Nanobody variants against a Kosakonia DUF3085 protein

The target was a DUF3085 domain-containing protein from Kosakonia, possibly a single domain of it.

Target sequence: MFGKKTFTAVCVKRLNEDEVLTLGVGDDAHDPQHFFIIGRFDEDDLAIDECIGFQSDDTAYELAAAIEAVTLSVDTLTIRLNEAAAHQAGYREYCAKISAVQNSGELKTALLELFAGSKVRLQL

The site combined strand residues, including V20, T22, G24, F35 and I37, with a loop spanning D28 to P32. It also took in the target's acidic E17, D18 and E62.

Starting nanobody sequence: EVQLVESGGGLVQPGGSLRLSCAASGFRVYTNVISWVRQAPGKGLEWIGRINIFGSKDYNPSLKSLVTISRDNSKNTLYLQMNSLRAEDTATYYCATSKKGGTDPLDFDYWGQGTTVTVSS

Co-folded model of the target and the binder:
Amino acid sequence: MFGKKTFTAVCVKRLNEDEVLTLGVGDDAHDPQHFFIIGRFDEDDLAIDECIGFQSDDTAYELAAAIEAVTLSVDTLTIRLNEAAAHQAGYREYCAKISAVQNSGELKTALLELFAGSKVRLQL
Amino acid sequence: EVQLVESGGGLVQPGGSLRLSCAASGFRVYTNVISWVRQAPGKGLEWIGRINIFGSKDYNPSLKSLVTISRDNSKNTLYLQMNSLRAEDTATYYCATSKKGGTDPLDFDYWGQGTTVTVSS
């Protein structure tokens, strides 16, 4: 049985570098102690969800096809992992408090782009 | 398994430029803080700079005008561009990771074997 990890986000950063799309969320811009990052690099021979990886401060590796659902509210971004990924991370959900982050419209757009064509359930 | 392999070192004349590469395997370069560090002969480790998970770069102030860090996420490779090289830049250059930040090389988790740069006439 796995719980929820909650932290206050100070930095939310969307990047598109070298055809790799990333969304990083952390509690400090330079030296985050708690964070997660979601990366997408499309390859023709992979299913879309296999091209989407999740990593946090609790995982040794980026976990492919790890995300079951994403919920964005006015003050919170929640990433729900599937059961296999939760066994590796130690948490079923990562809950970032984003009330201090001012780019919520850009965050919704970034999430729609990141999960385009994915089976991940989005509640934005 | 995490591995870092530096390359691109060699002999270069004073005033010259050199680009070093750090090819990573076992992890994605964007998921970790990765630093460049150097050690001149007979000297201690000197932190050069880093790039973090957000793509933010920080440099040793004494070297900031001489170096540029970049990465290619699709090739899983980090780069160090060095310009206007001097004899005192002769050193072995390493890339090293940490999951959490910092500038003290003693706290870094994984290291490459290094690539040697010699600046000589």
């Amino acid at each position: 049985m796995f719980g929820k990890k909650t932290f206050t986000a100070v930095c939310v950063k969307r990047l598109n570098e070298d055809e790799v799309l990333t969304l990083g969320v952390g509690d400090d811009a330079h030296d985050p102690q708690h964070f997660f990052i979601i990366g997408r690099f499309d390859e023709d021979d992979l299913a879309i969800d296999e091209c989407i990886g999740f990593q946090s401060d609790d995982t040794a590796y980026e976990l492919a096809a790890a995300i079951e659902a994403v919920t964005l509210s006015v003050d919170t971004l929640t990433i729900r992992l599937n059961e296999a990924a939760a066994h590796q991370a130690g948490y079923r959900e990562y809950c970032a408090k984003i009330s201090a982050v001012q780019n919520s419209g850009e965050l919704k757009t970034a999430l729609l782009e990141l999960f385009a064509g994915s089976k991940v359930r989005l509640q934005l | 398994e995490v591995q870092l392999v530096e390359s691109g070192g060699g002999l270069v004349q004073p005033g010259g430029s050199l680009r070093l590469s750090c090819a990573a395997s076992g992890f994605r370069v964007y998921t970790n803080v990765i630093s460049w560090v150097r050690q001149a002969p007979g000297k201690g480790l000197e932190w050069i700079g880093r790039i973090n998970i957000f793509g933010s770069k920080d440099y040793n102030p004494s070297l900031k005008s001489l170096v540029t860090i970049s990465r290619d996420n699709s090739k899983n490779t980090l780069y160090l561009q060095m310009n206007s090289l001097r004899a005192e830049d002769t050193a072995t250059y390493y890339c090293a990771t940490s999951k959490k930040g910092g500038t003290d090389p003693l706290d870094f988790d994984y290291w490459g074997q290094g690539t040697t740069v010699t600046v000589s006439s």

Residues were numbered sequentially along each chain, without an antibody numbering scheme. All structures and outcomes were model predictions, and experiments might show different effects on binding. Each variant was made from the best design so far, the incumbent, and compared with it.

The first substitution was N52V in the binder's CDR2, where asparagine hydrogen-bonded to the backbone of target A29 and H30. The variant scored about level with the incumbent and was not kept. Valine rested against target H30, while binder R28 gained a salt bridge to target E62 and binder Y30 lost its hold on target I37, G39 and E62. Gains and losses may have cancelled.

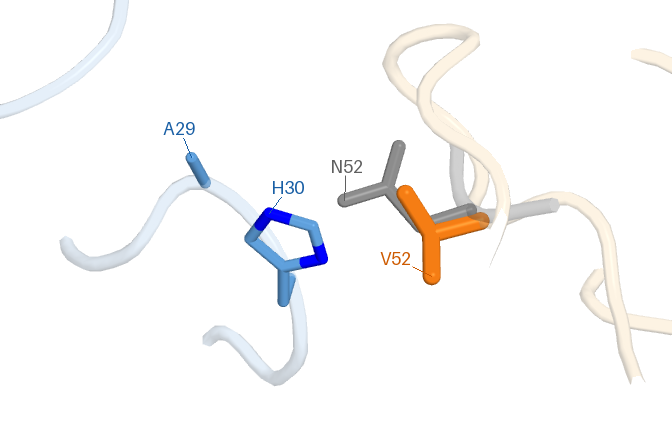
N52V beside target A29 and H30, with the old side chain in gray, the new one in orange and target residues in blue. The close-ups each come from a single predicted structure, whose polar contacts are dashed; only those that persist from model to model count as bonds in the text.

G101A added a methyl group in the binder's CDR3, where glycine only grazed target D31. This variant scored above the incumbent and replaced it. Alanine made equally slight contact, and the backbone hydrogen bond from binder G102 to target D31 disappeared. The contacts did not explain the gain, though alanine may have usefully restricted the loop's flexibility.

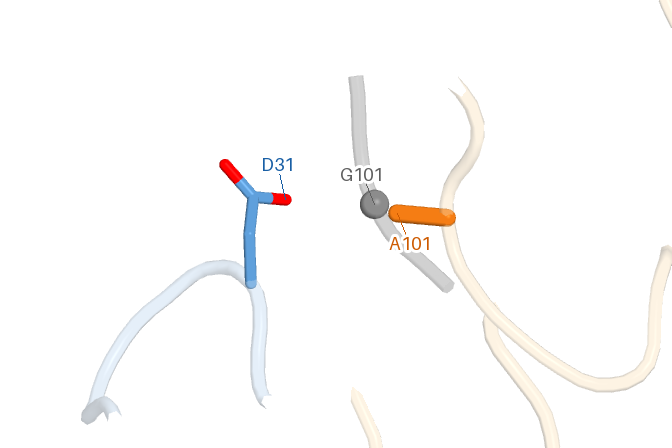
G101A beside target D31.

Y30R changed a CDR1 tyrosine that lay against target V20, T22, I37 and G39 and hydrogen-bonded to E62. It scored far below the incumbent. No reliable pose emerged, so the new contacts were unknown. A flexible, charged side chain was probably a poor replacement for a ring on this largely nonpolar patch, even with a glutamate nearby.

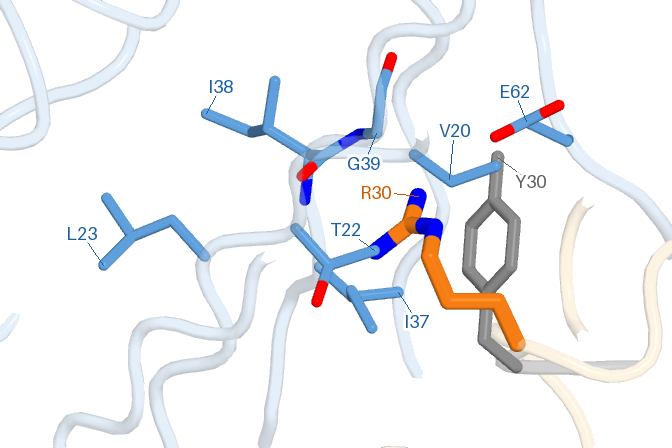
Y30R laid onto the earlier design's pose, with target residues including V20, T22, I37 and E62.

Y30N put a short amide in place of the same ring over target V20 and T22. The result fell far below the incumbent, and the binder could not be placed with confidence. Asparagine can form hydrogen bonds, but it probably lacked the reach and nonpolar surface that tyrosine supplied.

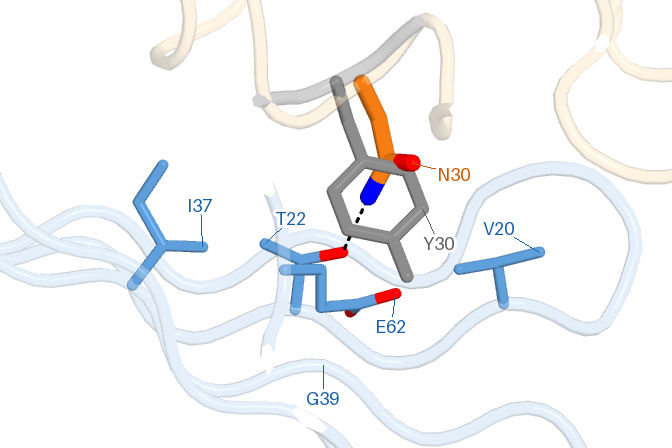
Y30N with target V20, T22, I37, G39 and E62.

In CDR2, I53V shortened the binder side chain that met target F35. The variant scored below the incumbent. Valine still touched F35 and also met target I37, while binder S56 came against target H30. These contacts offered no clear explanation, although isoleucine's extra carbon may have filled the space more snugly.

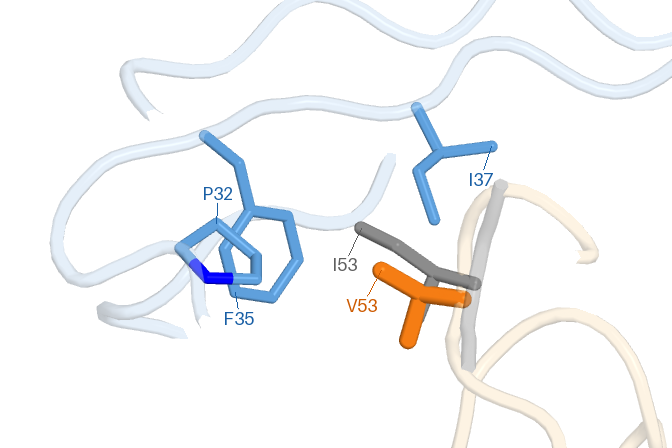
I53V with target P32, F35 and I37.

A101N returned to the CDR3 alanine that skimmed target D31. It scored below the incumbent, so alanine stayed. Asparagine hydrogen-bonded to the backbone of target H30, lay against D31 and bonded to D31 through its own backbone. Polar groups must give up water to make such bonds, and the new interactions may not have repaid that cost.

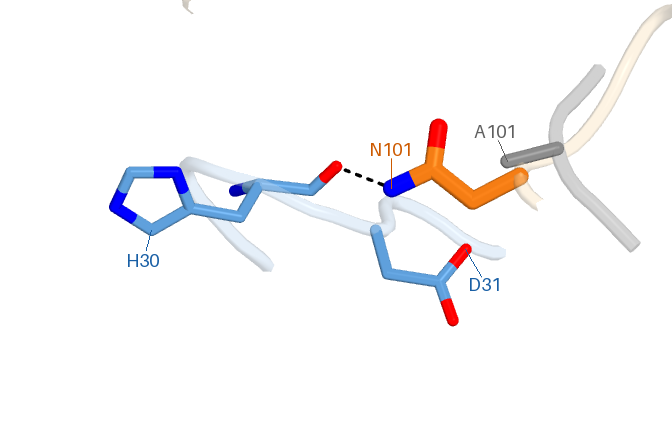
A101N with target H30 and D31.

I53W exchanged the binder isoleucine resting on target F35 for tryptophan. This scored far below the incumbent and gave no dependable pose. The indole was probably too bulky for the space. Taken with the valine variant, it suggested that position 53 needed a hydrophobic side chain of closely matched size.

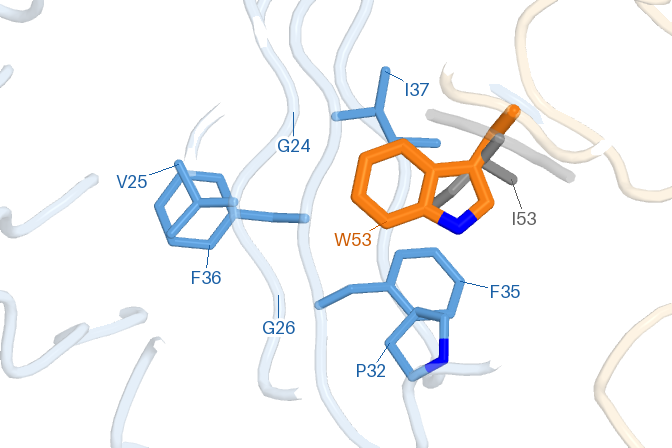
I53W among target residues including G24, P32, F35 and I37.

F54W enlarged the neighbouring CDR2 ring, which sat among target C11, K13, G24, V25, A29 and P32. The variant came in below the incumbent. Tryptophan kept those contacts, reached target G26 and hydrogen-bonded to the backbone of A29, but binder N52 lost its own bond to that backbone. Accommodating the larger ring may have disturbed the fit of the surrounding loop.

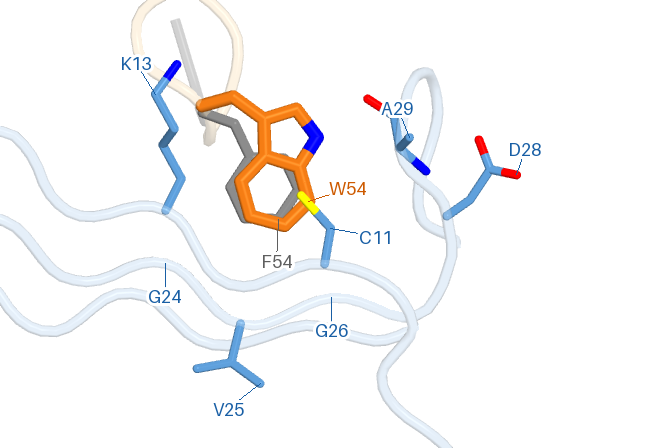
F54W among target residues including C11, K13, G26 and A29.

F54G removed the binder's phenyl side chain from the same patch around target G24 and P32. It scored far below the incumbent, with no trustworthy model of the complex. Glycine presumably left the patch uncovered and may also have loosened CDR2.

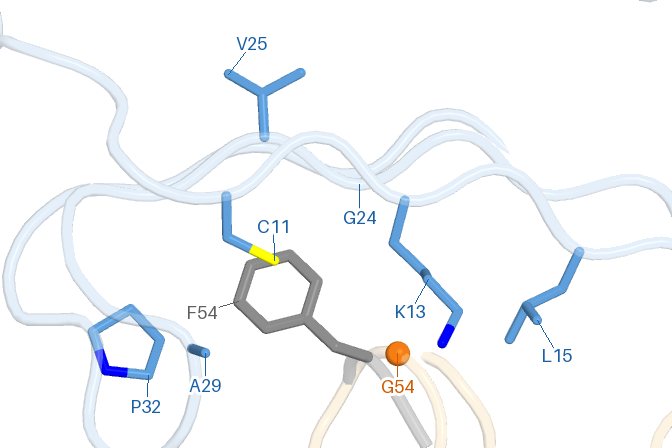
F54G laid onto the earlier design's pose, with target residues including C11, K13, G24 and P32.

Back in CDR1, Y30S replaced the tyrosine spanning target V20, T22, I37, G39 and E62 with serine. The variant scored below the incumbent. Serine touched only V20, and neighbouring binder T31 lost its hydrogen bond and packing with target Q55. Reduced coverage of the strands was the likely cost, though the contacts did not show why serine was tolerated better than asparagine.

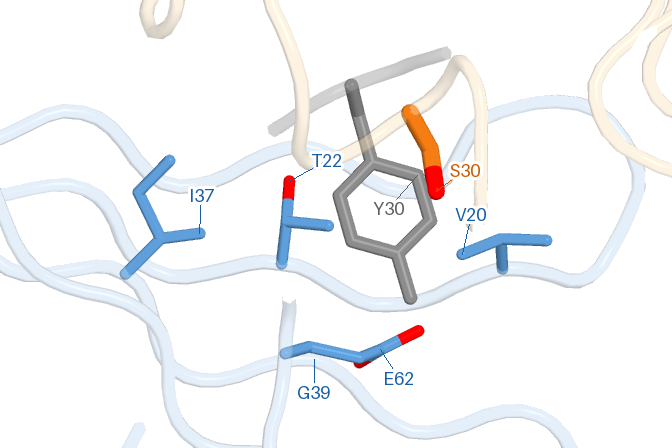
Y30S with target V20, T22, I37, G39 and E62.

F54I placed a branched aliphatic side chain where the binder's ring met target K13, G24, V25 and their neighbours. It landed far below the incumbent, and its pose was uncertain. Hydrophobicity alone seemed insufficient. A glycine such as target G24 leaves the backbone accessible, and a flat ring may lie on it better than a branched chain can.

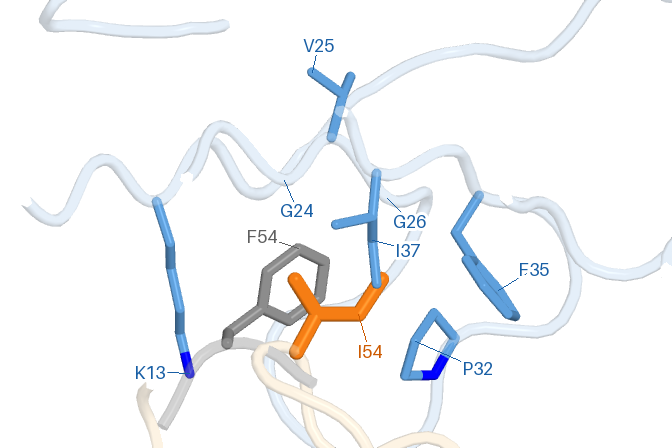
F54I among target residues including K13, G24, V25 and P32.

F54H substituted an imidazole for the phenyl ring lying among target C11, G24, A29 and P32. The variant scored far below the incumbent and could not be positioned reliably. Histidine is flat but smaller and more polar, which suggested that the patch required a nonpolar face as well as a ring.

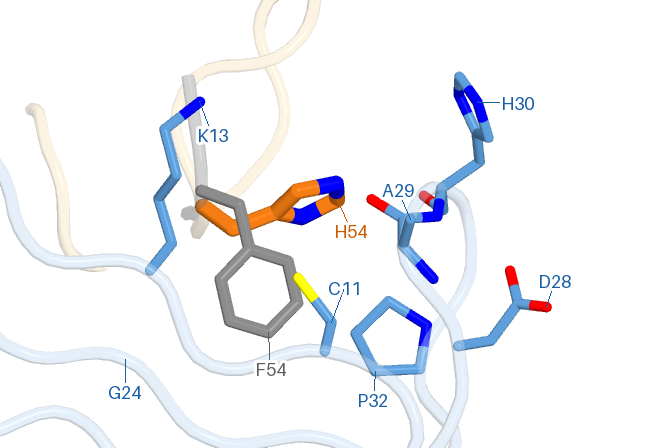
F54H laid onto the earlier design's pose, with target residues including C11, G24, A29 and P32.

F54R introduced a positive charge at the same binder position, whose contacts included target K13 and V25. This too scored far below the incumbent, leaving the binding geometry unresolved. Burying a charge near K13 was probably costly, on top of losing the phenyl ring.

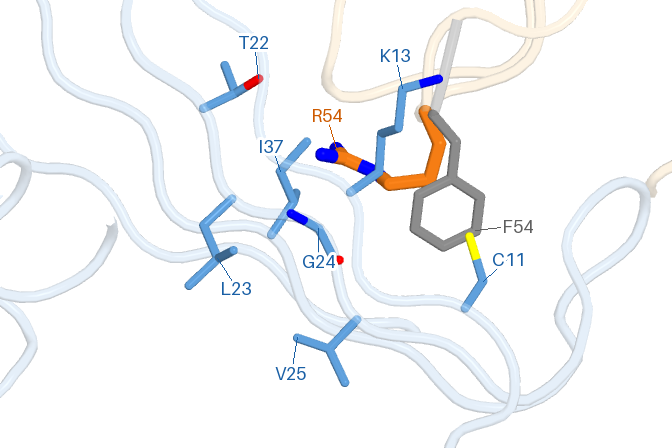
F54R laid onto the earlier design's pose, with target residues including C11, K13, G24 and V25.

R28K swapped one basic residue for another in CDR1, where arginine made only glancing contact with target F41 and E62. Scoring above the incumbent, it was carried forward alongside G101A. Lysine settled against target E62, although no salt bridge was seen. Its slimmer end may have fitted better while keeping a positive charge near the glutamate.

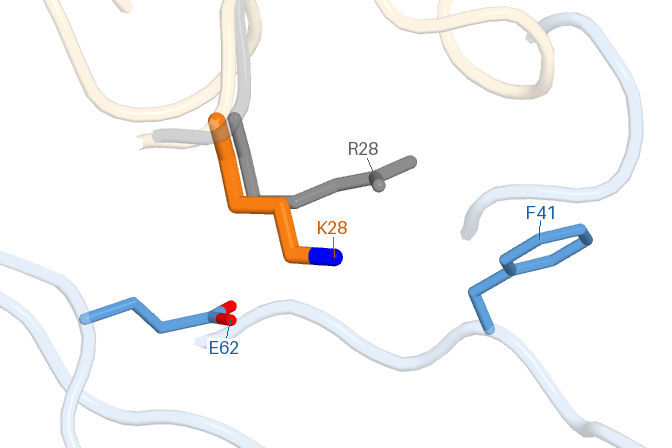
R28K with target F41 and E62.

S56L changed a CDR2 serine that scarcely reached target A29 and H30. The variant scored above the incumbent and took its place. Leucine packed against both residues, while binder K99 lost contact with target A60. The longer nonpolar side chain probably helped by covering loop surface that serine had left open.

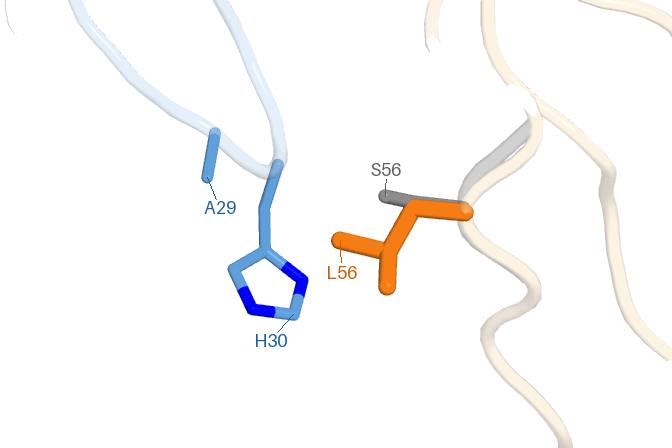
S56L with target A29 and H30.

Y30F removed the hydroxyl from the CDR1 tyrosine, which in this incumbent rested on just target V20 and T22. It scored below the incumbent, and tyrosine was retained. Phenylalanine made the same contacts, so they did not account for the drop. The hydroxyl may have suited the surroundings of target E62, although the earlier hydrogen bond was already absent from the model.

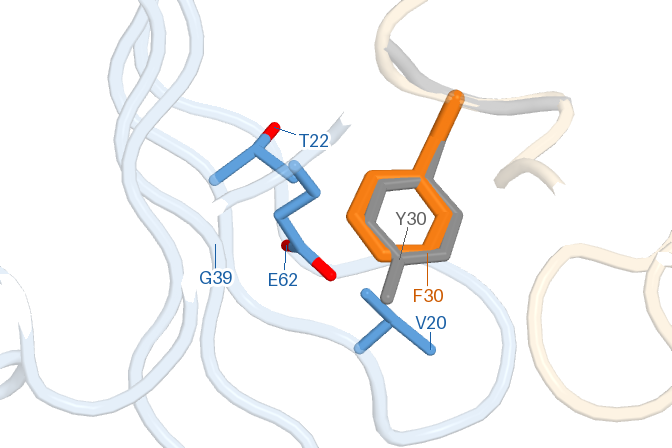
Y30F with target V20, T22, G39 and E62.

The best design overall carried R28K, S56L and G101A. It scored far above the starting nanobody, and its interface was predicted with confidence.

Final nanobody sequence: EVQLVESGGGLVQPGGSLRLSCAASGFKVYTNVISWVRQAPGKGLEWIGRINIFGLKDYNPSLKSLVTISRDNSKNTLYLQMNSLRAEDTATYYCATSKKAGTDPLDFDYWGQGTTVTVSS

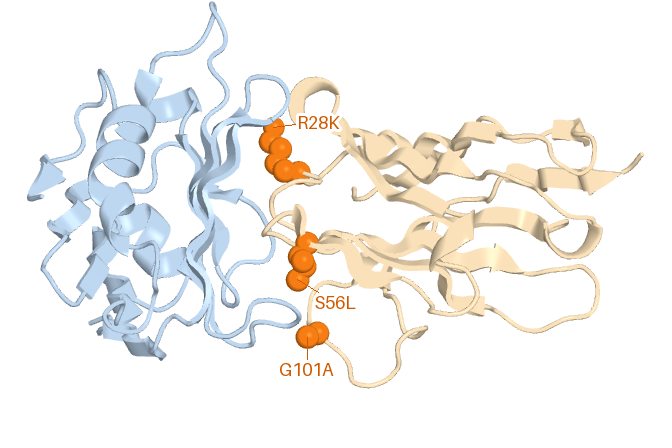
The whole final complex, with the target in pale blue, the binder in pale orange and the side chains changed by R28K, S56L and G101A as orange spheres.

The predictions favored a binder built around F54, Y30 and I53. Position 54 needed a flat, nonpolar ring against target G24 and its neighbours, with phenylalanine preferred to tryptophan. Position 30 did best with tyrosine over target V20 and T22, and position 53 with isoleucine against target F35 and I37. The gains came where the binder had made little contact: lysine at 28 beside target E62, leucine at 56 over target A29 and H30, and alanine at 101.

Polar contacts surrounded this core in the final model. Binder R50 paired with target D31, binder N52 and D58 bonded to the target loop at H30, binder T31 and N32 to target Q55, and framework R71 and N73 to target E17. Of these binder residues only N52 was varied, with little effect, so the importance of the others remained untested.

The predictions disfavored small, branched, polar or charged replacements at binder position 54, every replacement tried at 30, and either shrinking or greatly enlarging 53. They also gave no net reward for the new hydrogen bonds of N101 or W54. What they favored was keeping the closely fitted core and adding modest packing at its edges.